Designing a nanobody against a phage lytic transglycosylase

The target is phage membrane-bound lytic murein transglycosylase E, from Vibrio.

Target sequence: MPPELVIAVITQESRFEAHAQSPKGAKGLMQLMDINSVGIDPFDVDSNVGRGTALLARLLNQYDDVRLALAAYNAGEGNVRKYGGIPPFKETQHYVSRVVAHYEQLK

Starting nanobody, numbered sequentially: QVQLQESGGGLVQAGGSLRLSCTYSGQISRILVMGWFRQAPGKERETVATIYFKNDVTQYADAVKGRFTISRDNAKDTVYLEMNSLKPEDTAVYYCASLYVSSSGRIYINWGQGTQVTVSS

Predicted structure:
């Protein structure tokens, strides 16, 4: 897992705020939803980043495409499956674009 | 384990300048990102500037672009925030933070204790 990609995701998700919480209940540095933080404290930095990195790594392996993996990370695998690619959600399209641009800048 | 020590805060007139310093020690080769953050009374902590240690790429909050510069000096194990053209709105406690990987492969964020910057008109 490229650390630059992890840093780009952390920046976009939480701007390095370990106690960040979204209105939809996403928590911590990598903005984990409850289903992705079972058995950990999502506000614990090591646990949050470990779980978020593991999720992102699995998605990268599954899709073999950074943009699709990021879309699945943001919008959920169900939506990527339903729409056969990056869903037509403005939030998700902007998320993928911003993370990729930041990742390329850090490489 | 990375340890952080901030310094350089104080009282300054609007339009003035300050330089904040954050000296880091410990597992320095494991540092990925350092940054400056600030918290004004009654507000949430916000990002001011970050620097990525691999290639010194920087990012700035819109409110400070063109006025603040983050930099580092490897010889002194120090990250700086040069703050120019200070405004009363910049009044806050400023925190240094590091994102690093420990020897066990765990990722941590560590925060300094903060240094007060007060900008008077």
């Amino acid at each position: 897992m490229p650390p630059e990609l992890v840093i780009a995701v952390i920046t976009q998700e939480s701007r390095f705020e370990a106690h960040a919480q979204s209105p939809k209940g996403a928590k911590g540095l990598m903005q984990l939803m409850d289903i992705n933080s079972v058995g950990i404290d999502p506000f614990d930095v090591d646990s949050n980043v470990g779980r978020g990195t593991a999720l992102l790594a699995r998605l990268l392996n599954q899709y073999d495409d950074v943009r699709l993996a990021l879309a699945a990370y943001n919008a959920g695998e169900g939506n990527v499956r339903k729409y056969g690619g990056i869903p037509p959600f403005k939030e998700t399209q902007h998320y993928v674009s911003r993370v990729v641009a930041h990742y390329e800048q850090l490489k | 384990q990375v340890q952080l020590q901030e310094s350089g805060g104080g009282l300054v007139q609007a339009g003035g300048s300050l330089r904040l310093s954050c000296t880091y020690s410990g597992q320095i080769s494991r540092i990925l990102v350092m940054g400056w953050f600030r918290q004004a009374p009654g507000k949430e902590r916000e990002t001011v500037a970050t620097i990525y240690f691999k290639n010194d790429v920087t990012q700035y909050a819109d409110a400070v672009k063109g006025r603040f510069t983050i930099s580092r000096d490897n010889a002194k194990d120090t990250v700086y925030l040069e703050m120019n053209s200070l405004k009363p709105e910049d009044t806050a406690v400023y925190y240094c933070a590091s994102l690093y990987v420990s020897s066990s492969g765990r990722i941590y964020i560590n925060w300094g204790q903060g240094t007060q910057v007060t900008v008077s008109s």

All structures and effects on binding here are computed predictions, not measurements.

Mutant 1. The nanobody receives Y52K/L99P/I107E/Y108W. In CDR2, Y52 hydrogen-bonds to target E4 and touches I7 and L106. In CDR3, L99 rests on target I7 and F16, I107 meets target V49, and Y108 has no steady partner. What these mutations do to predicted binding is weaken it greatly. No reliable pose emerges. Charges and a proline may disrupt hydrophobic contacts, but no single mutation can be blamed.

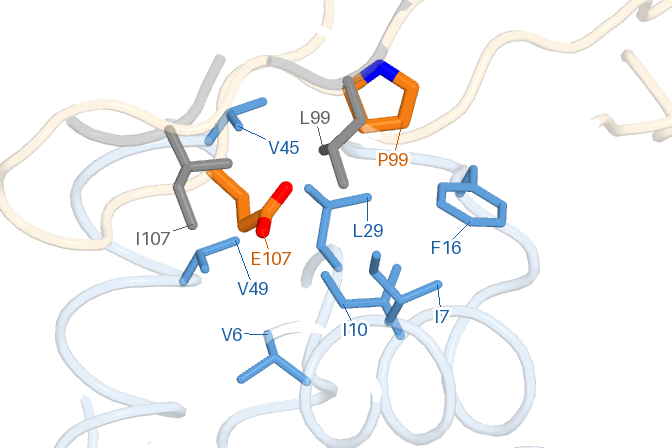
I107E and L99P laid onto the earlier pose near target I7, F16 and V49, with old side chains gray, new ones orange and target residues blue. These views use one predicted model apiece and draw its polar contacts as dashes; the discussion ignores those that don't recur across predictions.

Mutant 2. L32N changes a CDR1 leucine lying against target I7. It appears highly beneficial to predicted binding and is carried forward. N32 still meets target I7, while binder V101 gains contacts with target P3, V6 and I7. Asparagine may let CDR3 settle against this helix.

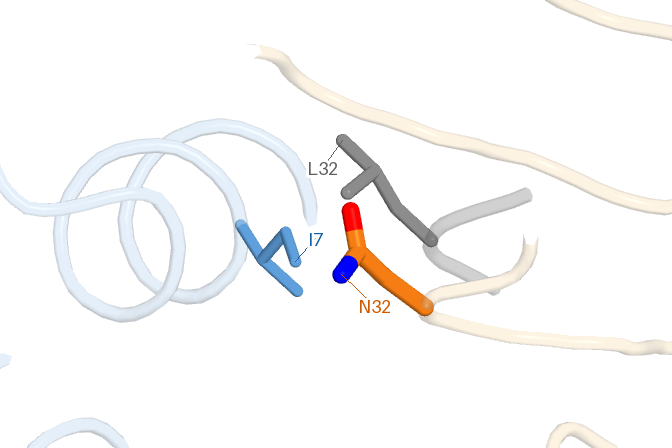
L32N beside target I7.

Mutant 3. V101Q replaces the CDR3 valine covering target P3, V6 and I7. What happens to predicted binding is that it drops sharply. The nanobody cannot be placed with confidence, possibly because a longer, polar side chain suits this nonpolar patch poorly.

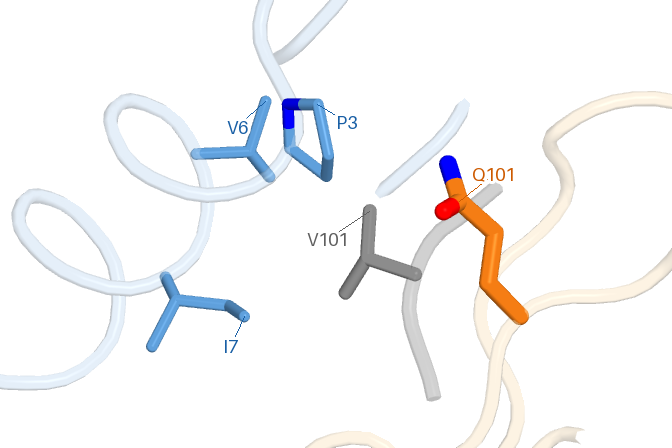
V101Q beside target P3, V6 and I7.

Mutant 4. V33G/N55L/V101L/G105R spans all three CDRs. V33 touches target I7, N55 hydrogen-bonds to the backbone of target Q105, V101 covers target P3, V6 and I7, and G105 grazes target V49 and T53. The set is a large loss for predicted binding. No dependable pose remains; disturbed packing around target I7 is one possible cause.

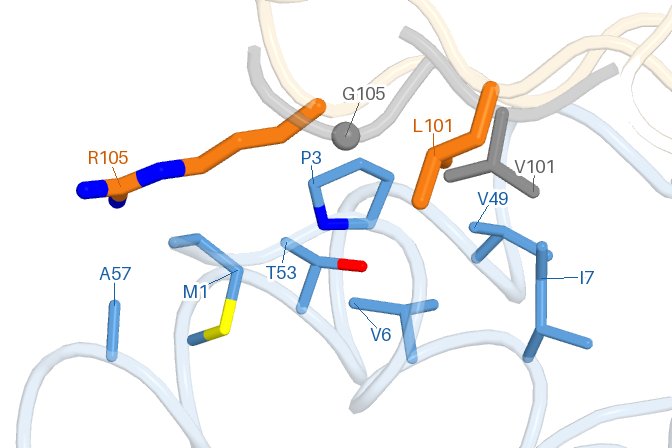
V101L and G105R near target P3, V6, I7, V49 and T53.

Mutant 5. T50V alters a CDR2 threonine resting on target F16. What it does to modelled binding is weaken it severely. V50 has no steady contact, binder V33 picks up target F16, and binder Y52 loses its hydrogen bond to target E4. Since the two side chains are similar in size, threonine's hydroxyl may help organize this face.

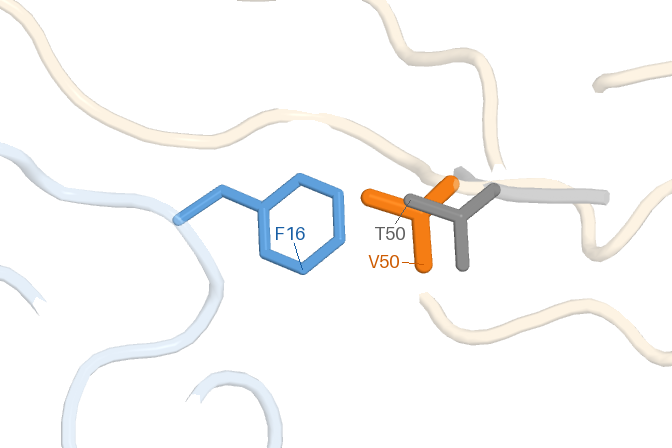
T50V beside target F16.

Mutant 6. S103D puts an acid at a CDR3 position that grazes target M1. It appears detrimental to predicted binding. D103 only brushes target M1 and P3. Farther away, binder Y52 switches its hydrogen bond from target E4 to T11, and binder V57 leaves target L106. The local contacts do not explain the decline.

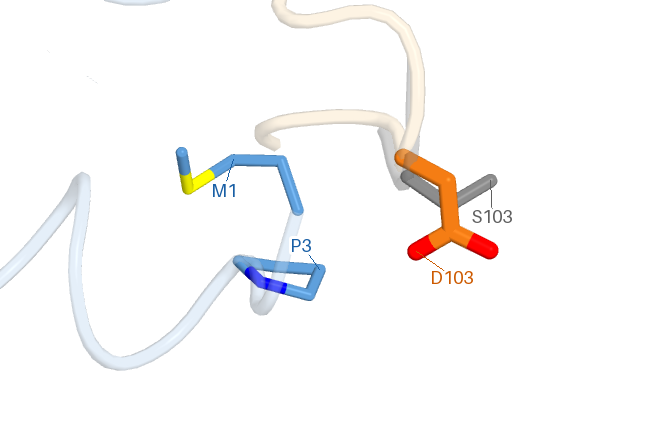
S103D near target M1 and P3.

Mutant 7. Y52R/Q59S/S103Y/I107F changes CDR2 and CDR3. Beforehand, Y52 contacts target E4 and L106, Q59 meets target H102, S103 grazes target M1, and I107 sits on target V45 and V49. Predicted binding goes down steeply. With no trustworthy pose, the cause is unclear, though the larger side chains may crowd the interface.

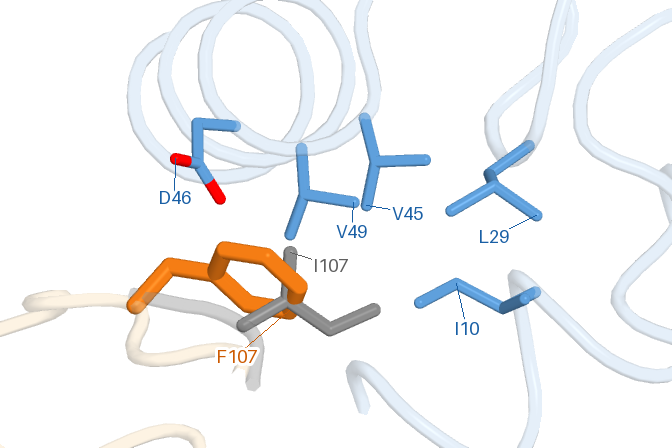
I107F among target I10, L29, V45, D46 and V49.

Mutant 8. Q59D replaces the CDR2 glutamine leaning on target H102. It is a gain for predicted binding and joins L32N in the best design so far. D59 touches target T11 and R15 and forms a salt bridge with that arginine, a charge pairing that probably explains the gain.

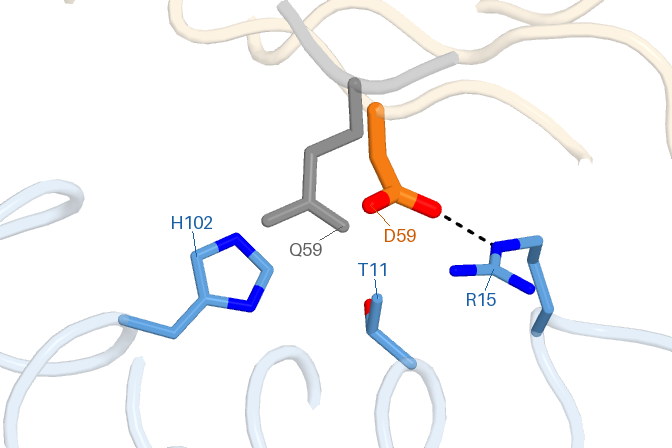
Q59D with target T11, R15 and H102.

Mutant 9. G105N adds a side chain where CDR3 skims target V49, G50 and T53. What it does to predicted binding is strengthen it, so it is kept. N105 lies against target M1 and T53 and hydrogen-bonds to the M1 backbone, while binder I107 reaches target F16. These gains seem to outweigh losing the bonds from binder Y52 and K54 to target E4, and binder I109's contact with target V45.

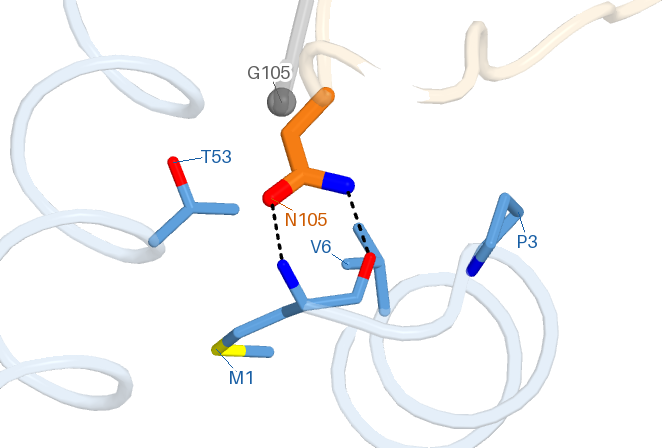
G105N with target M1, P3, V6 and T53.

Mutant 10. N105V exchanges that asparagine, which contacts target M1 and T53, for a nonpolar residue. It appears detrimental to computed binding. V105 touches target M1, V6 and T53 but makes no hydrogen bond, suggesting that packing alone cannot replace the amide.

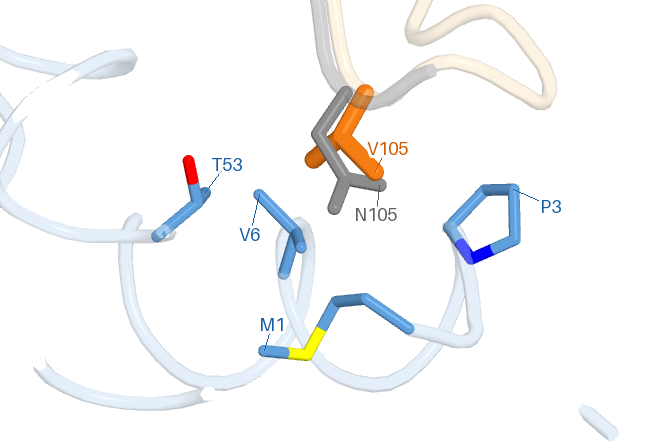
N105V with target M1, P3, V6 and T53.

Mutant 11. D59Q restores glutamine where aspartate touches target T11 and pairs with R15. What happens to predicted binding is that it goes down. Q59 returns to target H102, and among other shifts, target E17 trades its contacts with binder T47 for a salt bridge with binder R45. Losing the contacts with target T11 and R15 is the likely cost.

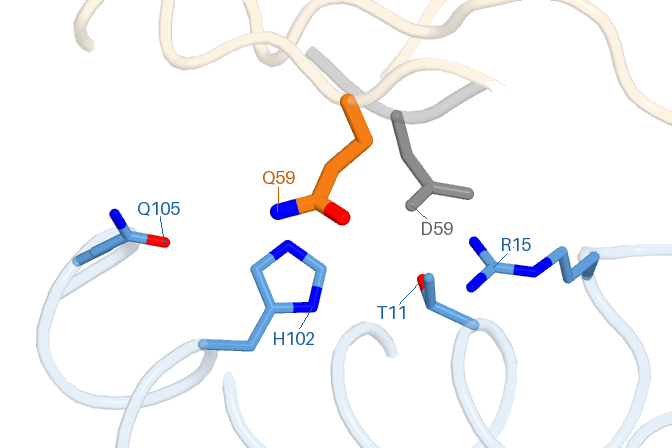
D59Q with target T11, R15, H102 and Q105.

Mutant 12. N55L replaces the CDR2 asparagine that hydrogen-bonds to the backbone of target Q105. It is a large loss for predicted binding. L55 only brushes that residue, and target F16 loses binder I107 while gaining binder V33. Here leucine seems to give up a hydrogen bond with little packing in return.

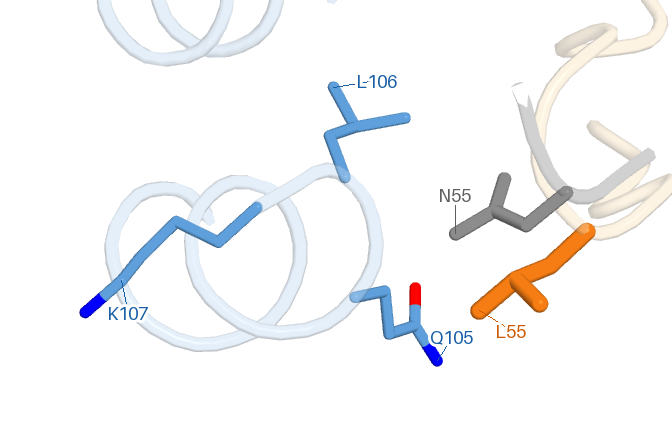
N55L near target Q105, L106 and K107.

Mutant 13. In N32I/Y52T/L99P/I107F, the old N32 touches target I7, Y52 target I7 and L106, L99 target F16, and I107 target F16, L29, V45 and V49. The combination is predicted to weaken binding greatly. I32 adds target P3 and E4, F107 adds target I10, and P99 keeps target F16. However, T52 loses target I7, and binder T47 and V57 slip from target R15 and Q105, respectively. Extra contacts need not mean a better fit, and proline may strain CDR3.

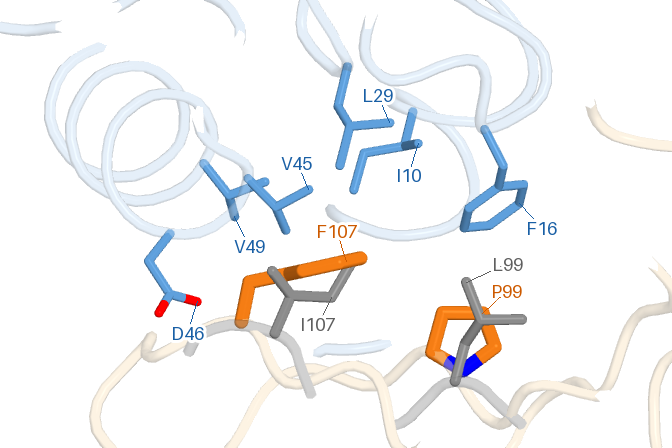
I107F and L99P near target I10, F16, L29, V45 and V49.

Mutant 14. F53R/N55L/D59Q/I107L alters CDR2 and CDR3. F53 has no steady partner, N55 bonds to target Q105, D59 pairs with target R15, and I107 covers target F16, L29, V45 and V49. The set appears beneficial to predicted binding, and all four mutations are kept. R53 stays free, L107 retains the same partners, L55 settles on target Q105 and L106, and Q59 meets target T11 and R15. N55L and D59Q each hurt alone, so their new contacts suggest a shifted fit that accommodates them. No single mutation can take the credit.

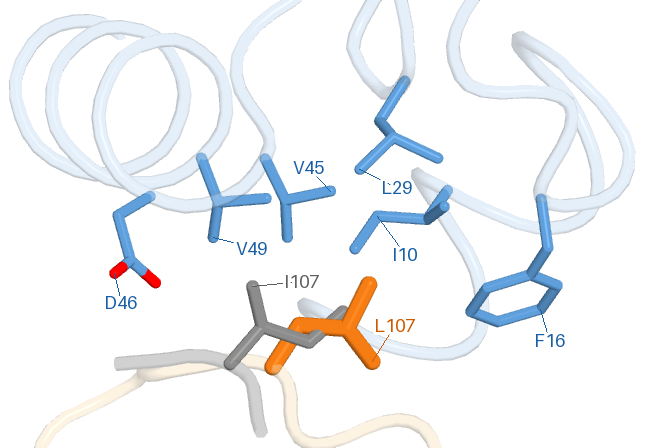
I107L among target I10, F16, L29, V45 and V49.

Mutant 15. S103L enlarges the CDR3 serine that skims target M1 and P3. It is predicted to be roughly binding-neutral, so the best design so far keeps serine. L103 rests on target P3, a contact perhaps too peripheral to matter.

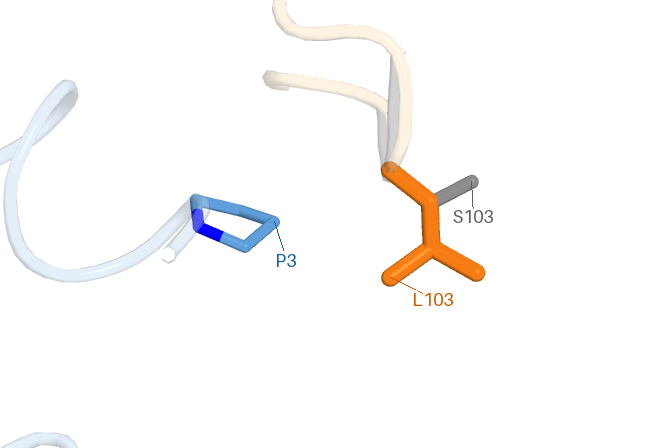
S103L beside target P3.

Mutant 16. N105R replaces the CDR3 asparagine that bonds to the target M1 backbone and touches V6 and T53. What happens to predicted binding is that it falls. R105 keeps the hydrogen bond but trades target V6 for P3, and binder V33 leaves target I7. The bond alone seems insufficient; asparagine's compact size probably matters too.

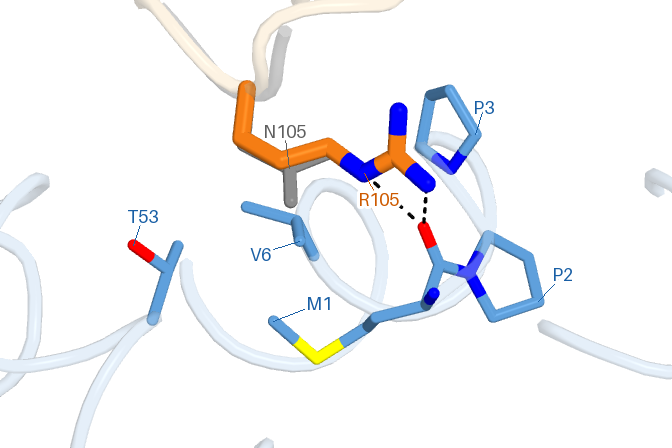
N105R with target M1, P2, P3, V6 and T53.

The best design overall is mutant 14, which carries L32N/F53R/N55L/G105N/I107L relative to the start. It has a confidently modelled interface and is predicted to bind far better than the starting nanobody.

Final sequence: QVQLQESGGGLVQAGGSLRLSCTYSGQISRINVMGWFRQAPGKERETVATIYRKLDVTQYADAVKGRFTISRDNAKDTVYLEMNSLKPEDTAVYYCASLYVSSSNRLYINWGQGTQVTVSS

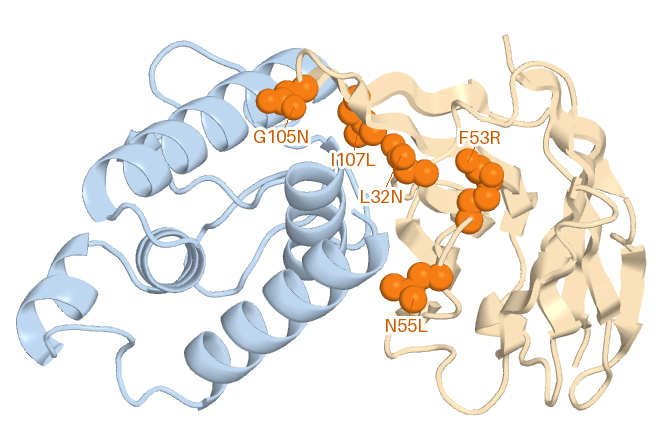
The final complex, with the target pale blue, the binder pale orange and side chains that differ from the start as orange spheres.

Against this target, the predictions favor aliphatic side chains on two hydrophobic patches: binder V101 on target P3, V6 and I7, and leucine or isoleucine at binder 107 on target F16, L29, V45 and V49. Binder V33, F37 and L99 also surround target F16, and binder Y52 spans target I7, T11, H102 and L106. Compact polar residues are favored at three binder positions: asparagine at 32 and 105, and threonine at 50.

Binder positions 55 and 59 depend on context. Single mutations favor asparagine against the backbone of target Q105 and aspartate against target R15, while leucine and glutamine serve in combination with F53R/I107L. The predictions disfavor glutamine at binder 101, aspartate at 103, and valine or arginine at 105. Every mutant replacing binder Y52, or introducing P99 or F107, also fares poorly, although those mutations are never tested alone.